# Nanobody design against an ABM domain-containing protein from Alphaproteobacteria

Target sequence: MQSLLVGMAPHCRAEPGNLRWDIWQDPSHDGRYVIDELYVDIAGLEAHRTTPHYLDYLGRIPDLADRMAFIVGPVDVR

Starting nanobody (VHH), numbered sequentially along the chain: QVQLQESGGGLVQPGGSLRLSCAASGSIFGIDGMGWYRQVPGKERELVATIFSSGIIKFADSARGRFTISRGNAKNTVYLQMNNLKPEDTAVYYCWSERRSVRNTLTWGQGTQVTVSS

Predicted starting complex, target first:
Amino acid sequence: MQSLLVGMAPHCRAEPGNLRWDIWQDPSHDGRYVIDELYVDIAGLEAHRTTPHYLDYLGRIPDLADRMAFIVGPVDVR
Amino acid sequence: QVQLQESGGGLVQPGGSLRLSCAASGSIFGIDGMGWYRQVPGKERELVATIFSSGIIKFADSARGRFTISRGNAKNTVYLQMNNLKPEDTAVYYCWSERRSVRNTLTWGQGTQVTVSS
């Protein structure tokens, strides 16, 4: 799991619409990760979902983890 | 919840054709991407083809030129036309969908077996 996420990071961060792609680990639960993503706009997020590295990730994740994702808007984002 | 139902798999000779169908039901509004992955035992699922609501289509290199993906008129069904099938195309084919929503929802079908053998 960690190697997949770390390997994606350079590709995700190179996307024109990406502003952040940070990998966090839950210190109380080994194997739980949180990915903090930020995009210029919704079109940037939609472009991310069409990338080869995202589509490869989708094929790998069923054997690695239970995935949960939320699309949220900013209230106070640096 | 979205439910995905695949059909159209089976046994075919090399050089033959199959058409896979995937129908989405349930909470289907906001579906953005739909498509197909395949899995050979002991390997990870690999992309075959996907189509997005924007009209963007993505193919794996192995499928390019031989496979076609399309959506039905209601846009909750996706079809994969597979031509000139090879033994290397033998796999379980999974339908996949993702909704554009406050809660991102990824759904997989149960899979349909495609076997290419003489």

All structures and outcomes here are computed, not measured, with each design judged at its predicted binding interface.

## CDR2 and CDR3

With F52L+R99K, predicted affinity decreases relative to the starting design. The binder's Phe52, in CDR2, lies against target Arg49 and Thr50, while its Arg99, in CDR3, only grazes Arg49. The mutant cannot be placed reliably on the target. Leucine may cover this helical surface less well than a flat ring, but the two mutations are not tested separately. The start remains the working design.

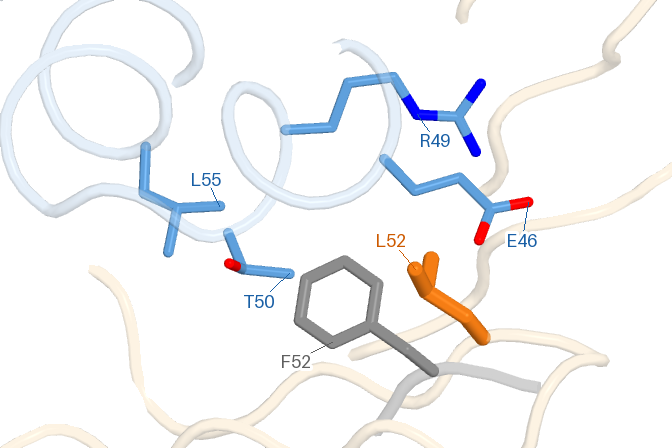
F52L near target Glu46, Arg49, Thr50 and Leu55, with the old side chain in gray, the new one in orange and target residues in blue. Here and below, any dashes link polar atoms that lie close in one sampled model; the text goes by what most predictions agree on, which may be fewer bonds.

K58R+V102K increases predicted affinity and becomes the working design. In CDR2, Lys58 rests on target Thr50 and Leu55. Arginine keeps the Leu55 contact and hydrogen-bonds to the Thr50 backbone, which suits its guanidinium group. In CDR3, Lys102 loses the backbone hydrogen bond that valine makes with target Ile71, and binder Asn104 loses its bond to target Arg67. The new CDR2 bond is a plausible source of the gain, though the pair changes together.

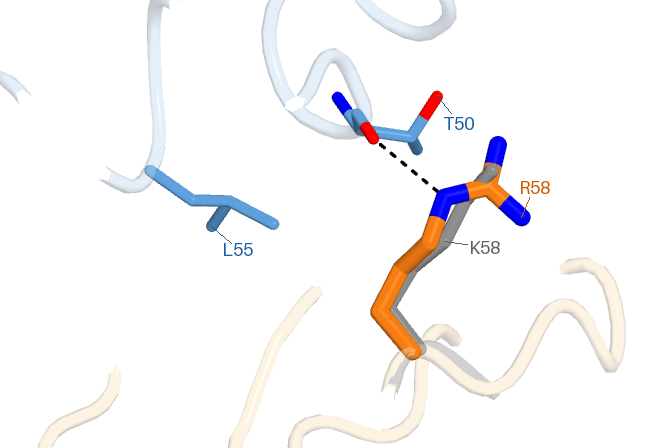
K58R with target Thr50 and Leu55.

Next comes F52W+R103T+N104I, and predicted affinity increases. Binder Asn104 has only a faint contact with target Ala69, whereas isoleucine settles against Leu45, Arg49 and Ile71 and forms a backbone hydrogen bond with Ala69. A branched hydrocarbon seems well suited to these largely nonpolar neighbors, although it cannot take sole credit. Trp52 keeps the ring contact with target Arg49 and Thr50, and Thr103 replaces arginine against target Phe70. Binder Arg100 also gains contact with target Arg49 and Ile71. All three mutations enter the working design.

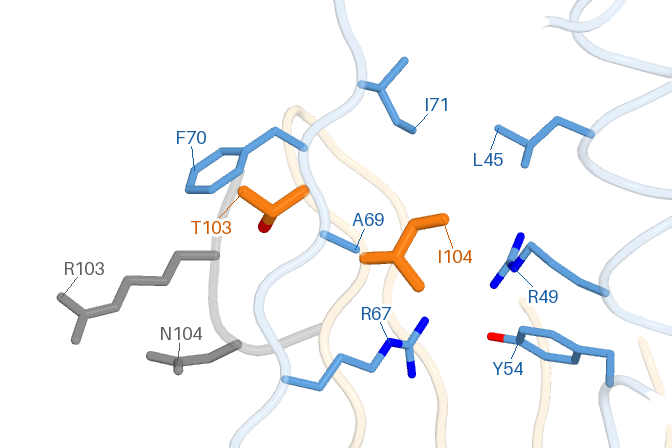
N104I and R103T near target Leu45, Arg49, Ala69, Phe70 and Ile71, with the old binder superposed on the new pose.

## CDR3 beside target Glu46 and Ile71

For W52F+R100F+T103R, predicted affinity decreases. Binder positions 52 and 103 return to their starting residues and keep the same target neighbors. Phe100 gives up arginine's salt bridge with target Glu46 and instead spreads over Ile42, Leu45, Glu46, Arg49 and Ile71. Elsewhere, binder Glu98 loses its salt bridge to target Arg67, and binder Ile104 leaves Leu45. The working design is kept.

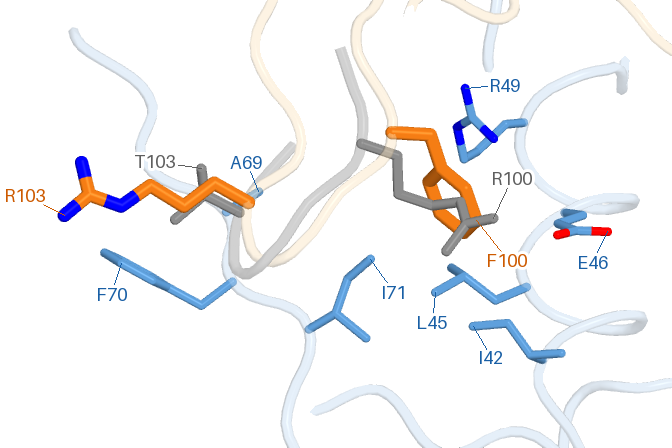
R100F and T103R near target Ile42, Leu45, Glu46, Arg49, Phe70 and Ile71.

R100F alone leaves predicted affinity about the same and is not adopted. The binder's Arg100 has mixed surroundings, pairing with target Glu46 while sitting near the like charge of Arg49. Phenylalanine removes both the attraction and the repulsion and adds contact with target Leu45, as binder Ile104 loses touch with Leu45 and Arg49. These effects may roughly cancel. The result suggests that the previous decrease involves the reversions at 52 and 103.

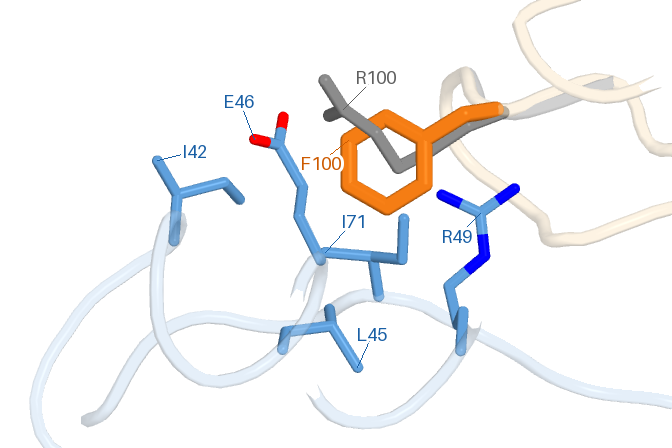
R100F among target Ile42, Leu45, Glu46, Arg49 and Ile71.

## Binder position 50 and target Leu55

T50Q brings a large decrease in predicted affinity. The binder's Thr50, in CDR2, only brushes target Leu55, and with glutamine no dependable binding arrangement emerges. So light a contact does not explain the loss. One possibility is that a longer side chain fits poorly among the surrounding binder residues.

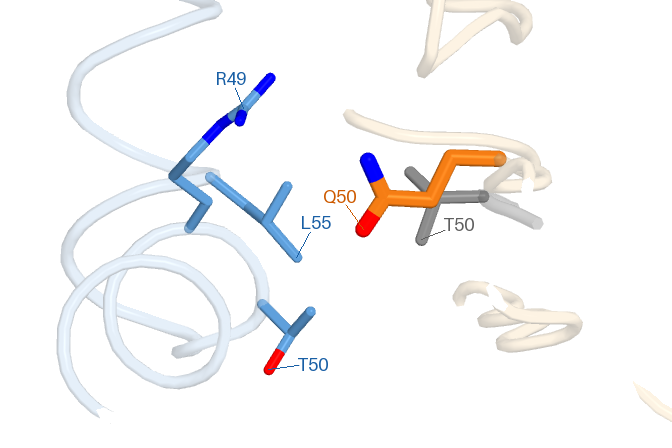
T50Q near target Arg49, Thr50 and Leu55.

Under T50M+R100Y+I104L, predicted affinity decreases sharply. Binder Met50 is as marginal against target Leu55 as threonine is. Tyr100 retains only the contact with target Ile71, losing the Glu46 salt bridge. Leu104 has neither isoleucine's close fit nor its backbone bond to target Ala69, and binder Glu98 loses its salt bridge to Arg67. CDR3 appears to loosen broadly, with no single mutation identifiable as the cause. Neither this design nor T50Q is carried forward.

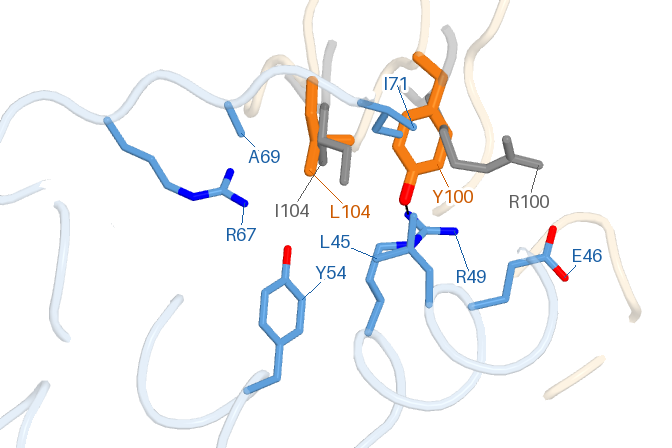
I104L and R100Y near target Leu45, Glu46, Arg49, Ala69 and Ile71.

## Acidic residues facing target Arg49

The single mutation D32Q decreases predicted affinity by a wide margin. In CDR1, the binder's Asp32 forms a salt bridge with target Arg49, despite lying close to the negative Glu46. Glutamine removes that repulsion but offers Arg49 only a neutral hydrogen bond. The salt bridge between binder Glu98 and target Arg67 also disappears. The charge pairing seems to be worth more than the repulsion costs, and Asp32 stays.

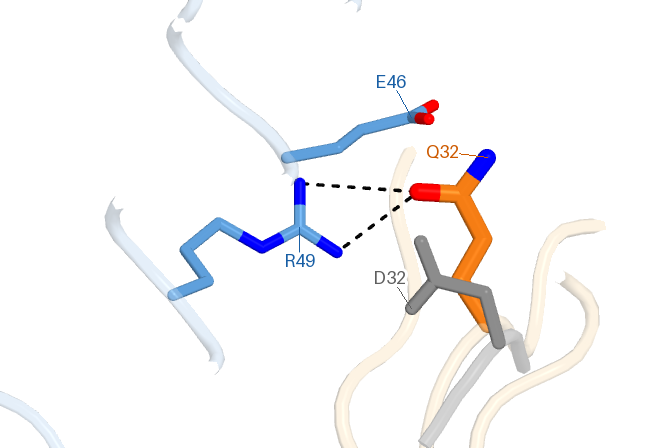
D32Q beside target Glu46 and Arg49.

Predicted affinity after E98Y decreases steeply. The binder's Glu98, in CDR3, bridges target Arg49 and Arg67, and it both touches and hydrogen-bonds to Tyr54. The tyrosine mutant has no well-defined position on the target. A bulky neutral ring cannot balance the flanking arginines as a carboxylate does, which probably accounts for the loss. Glutamate is retained.

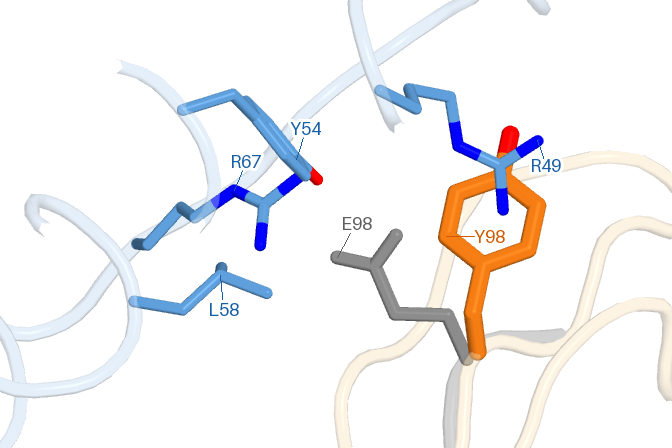
E98Y near target Arg49, Tyr54, Leu58 and Arg67, with the variant superposed on the earlier design's pose.

## Contacts around target Thr50, Ala69 and Phe70

I56S is set aside after a large decrease in predicted affinity. The binder's Ile56, in CDR2, sits against target Thr50, which serine hardly reaches. In CDR3, Arg100 also loses contact with target Ile42, and Ile104 with Leu45. A small polar residue likely provides too little nonpolar surface to seat CDR2 on the helix.

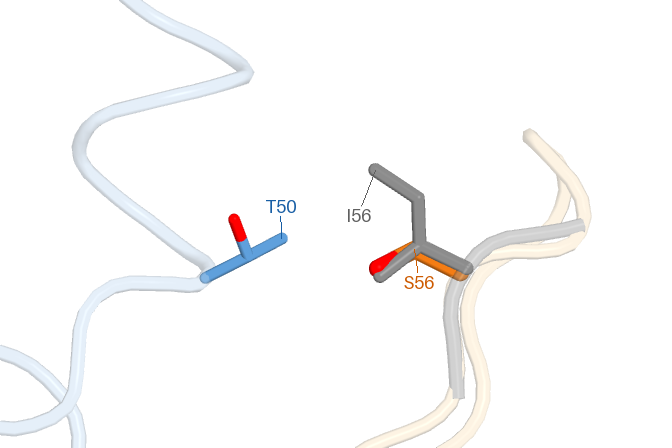
I56S beside target Thr50.

When W52T+K102M+T103M is applied, predicted affinity decreases greatly, and the working design stands. There, binder Trp52 covers target Arg49 and Thr50, Lys102 has regained the backbone hydrogen bond with Ile71, and Thr103 touches Phe70. The mutant's placement is too uncertain to read new contacts. Losing the ring at 52 is a reasonable suspect, as in the design containing F52L, but the methionines may also contribute.

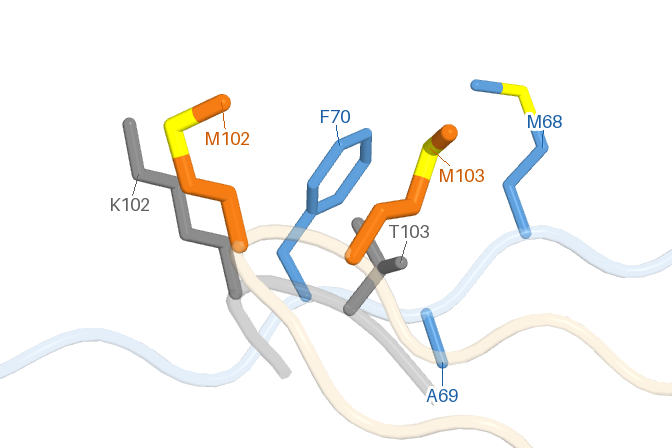
T103M and K102M near target Met68, Ala69 and Phe70.

W52Y+W96L+I104R produces a large decrease in predicted affinity and is discarded. No trustworthy complex is modelled, so only the original contacts offer clues. Tyrosine keeps a ring at binder position 52, while leucine shrinks the CDR3 side chain that rests on target Leu58. Arginine at 104 brings positive charge to a site bordered by target Leu45, Ile71 and the already positive Arg49. Either CDR3 mutation looks costly, but their shares are unknown.

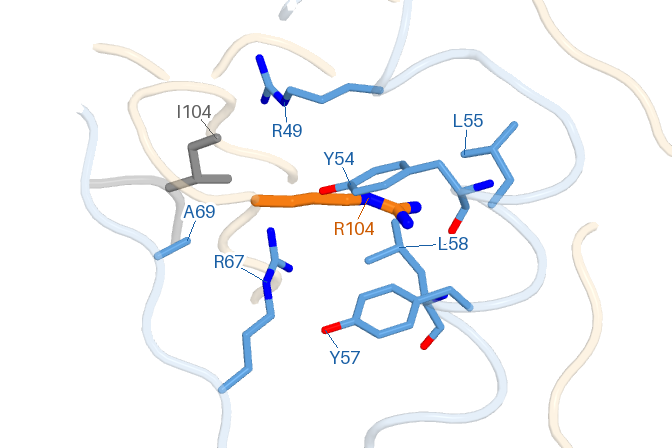
I104R near target Arg49, Tyr54, Leu58, Arg67 and Ala69, with the variant superposed on the earlier design's pose.

With I104D on its own, predicted affinity decreases heavily. Aspartate loses isoleucine's contacts with target Leu45, Arg49 and Ile71, along with the backbone bond to Ala69, which it now only skims. Binder Asp32 also loses its salt bridge to Arg49. Although target arginines are nearby, the new acid pairs with none of them. This supports a need for well-fitted nonpolar bulk here, and Ile104 remains.

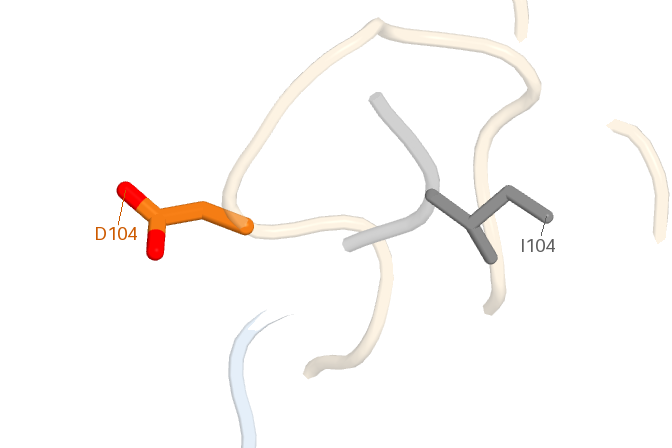
I104D with the old binder superposed on the new pose and no target residue close enough to be drawn.

Shortening a CDR2 side chain with R58S decreases predicted affinity. The binder's Arg58 hydrogen-bonds to the backbone of target Thr50 and leans on Leu55, while serine scarcely meets either. Reach appears to matter at this position, consistent with the earlier gain from the design containing K58R. The working design keeps arginine.

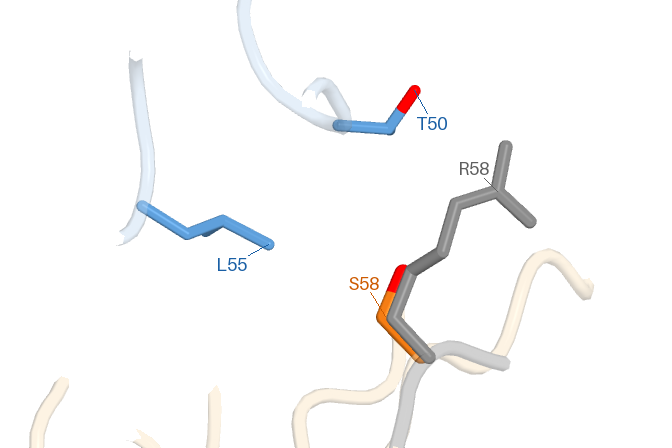
R58S with target Thr50 and Leu55.

## CDR3 along target Arg67 to Ile71

L106S increases predicted affinity and joins the working design. The binder's Leu106, late in CDR3, makes only glancing contact with target Leu58, Ile61 and Arg67. Serine forms a hydrogen bond with Arg67, though binder Ile104 loses its contact with Arg49. A small hydroxyl that engages the arginine apparently serves better than a hydrophobic side chain with little to rest on.

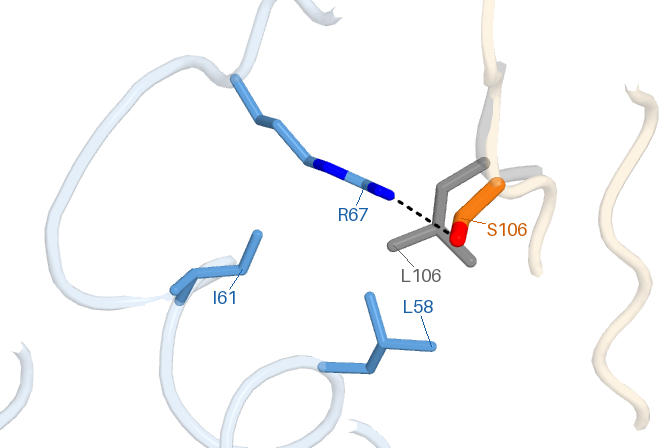
L106S near target Leu58, Ile61 and Arg67.

For K102F+T103N, predicted affinity decreases against this updated working design. Binder Phe102 preserves the backbone hydrogen bond with target Ile71, and Asn103 touches Phe70 as threonine does. The contacts are unchanged and do not explain the decrease. Lys102 and Thr103 stay.

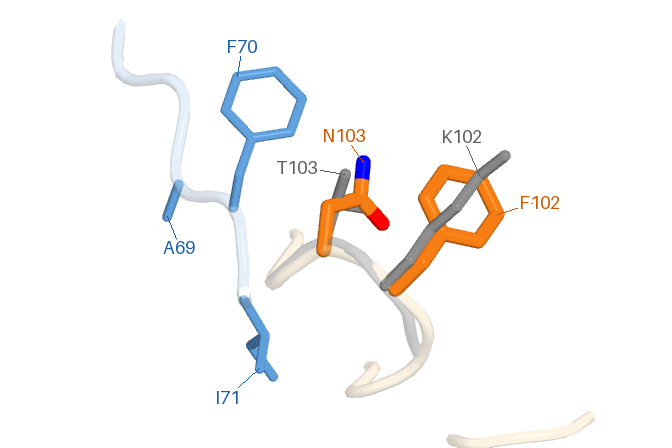
T103N and K102F along target Ala69, Phe70 and Ile71.

I56V+S101L makes no appreciable difference to predicted affinity and is not taken up. In CDR2, valine preserves isoleucine's contact with target Thr50. In CDR3, position 101 stays at the fringe of target Ile71 with either serine or leucine. Compared with I56S, this suggests that a branched nonpolar residue at binder position 56 is enough, even one a carbon shorter.

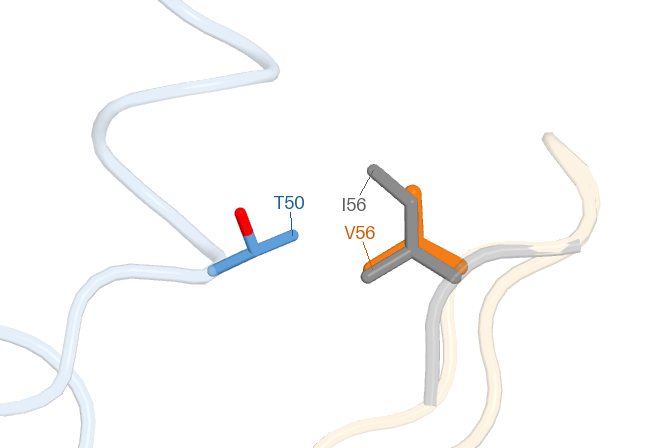
I56V beside target Thr50.

## Binder Glu98 and its neighbors

I56V+E98F+R100N leads to a large decrease in predicted affinity and is dropped. The model cannot settle on how this mutant meets the target. Phenylalanine removes binder Glu98's salt bridges to target Arg49 and Arg67, and asparagine removes Arg100's bridge to Glu46. Since I56V appears in a neutral design and R100F shows that the Glu46 bridge can be traded away, position 98 is the likeliest cause, though Asn100 may add to it.

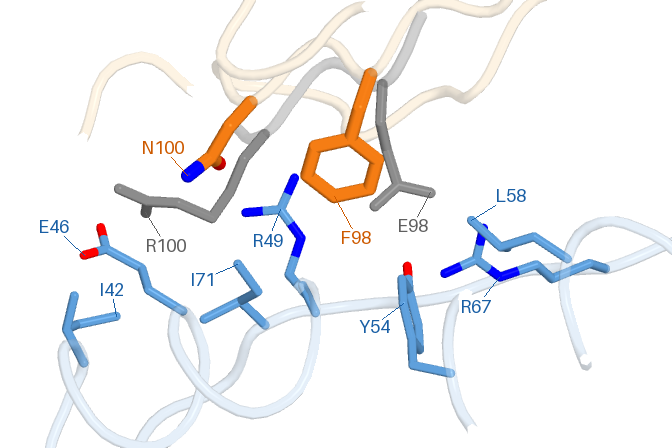
R100N and E98F near target Glu46, Arg49, Tyr54, Arg67 and Ile71, with the variant superposed on the earlier design's pose.

With W52Y+E98Q+S101N, predicted affinity decreases drastically, and the working design is unchanged. The bound arrangement is again unresolved. Glutamine has nearly the shape of binder Glu98 but lacks its charge, which hints that the flanking target arginines need an acid. However, Tyr52 replaces the tryptophan over target Arg49 and Thr50 and occurs only in designs with large decreases, so it may contribute. Asn101 alters a binder position that has little contact with the target.

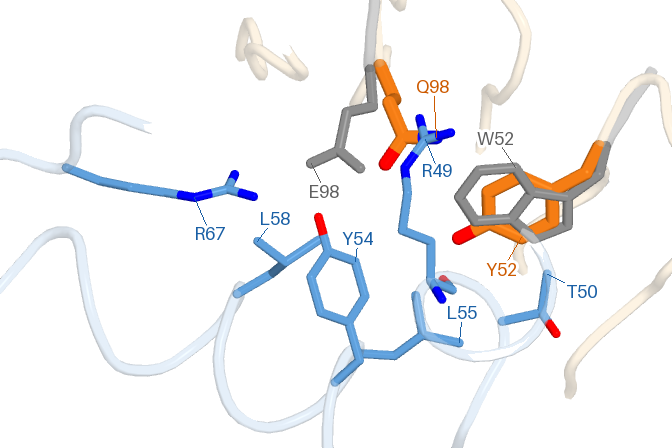
W52Y and E98Q near target Arg49, Thr50, Tyr54, Leu55 and Arg67, with the variant superposed on the earlier design's pose.

## The resulting interface

The best design overall carries F52W+K58R+V102K+R103T+N104I+L106S. Its predicted affinity shows a large increase over the start, and its interface is modelled with moderate confidence.

Final sequence: QVQLQESGGGLVQPGGSLRLSCAASGSIFGIDGMGWYRQVPGKERELVATIWSSGIIRFADSARGRFTISRGNAKNTVYLQMNNLKPEDTAVYYCWSERRSKTITSTWGQGTQVTVSS

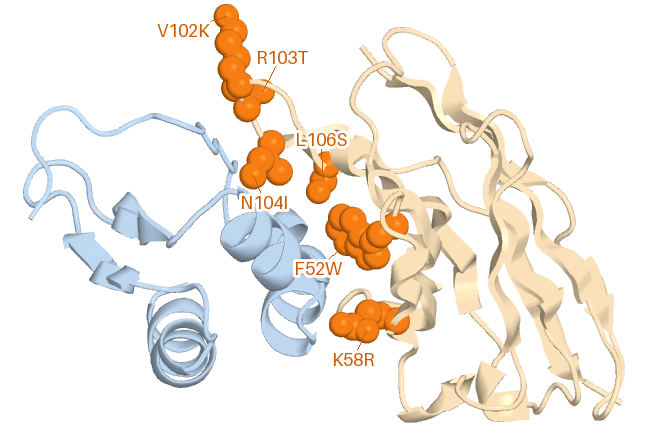
The whole final complex, with the target in pale blue, the binder in pale orange and side chains that differ from the start as orange spheres.

The predictions favor acidic binder residues facing the target's arginines. Glu98 links target Arg49, Arg67 and Tyr54, and Asp32 adds a salt bridge to Arg49. Ser106 supplies a small polar partner for Arg67.

Along the target's helix, they favor tryptophan at binder position 52 over Arg49 and Thr50, isoleucine or valine at 56, and a long arginine at 58 that reaches the Thr50 backbone. Threonine is preferred at binder position 50, for reasons the contacts leave unclear.

In CDR3, they favor isoleucine at 104 against target Leu45 and Ile71. The backbones of binder residues 102 and 104 pair with target Ile71 and Ala69, while Thr103 meets Phe70. Position 100 accepts arginine or phenylalanine, and 101 appears to tolerate leucine.

The binder's framework also contributes, with Tyr37 and Leu47 at target Leu55, Glu44 paired with Arg60, Arg45 on Gly59 and Trp108 on Pro62. These positions are never mutated, so their preferences are untested, and Trp96 on target Leu58 is changed only in combination.

The mutations to avoid, according to the predictions, are those that neutralize binder positions 32 or 98, put charge at 104, lengthen 50, shrink 56 or 58 to serine, or, less certainly, remove the ring at 52.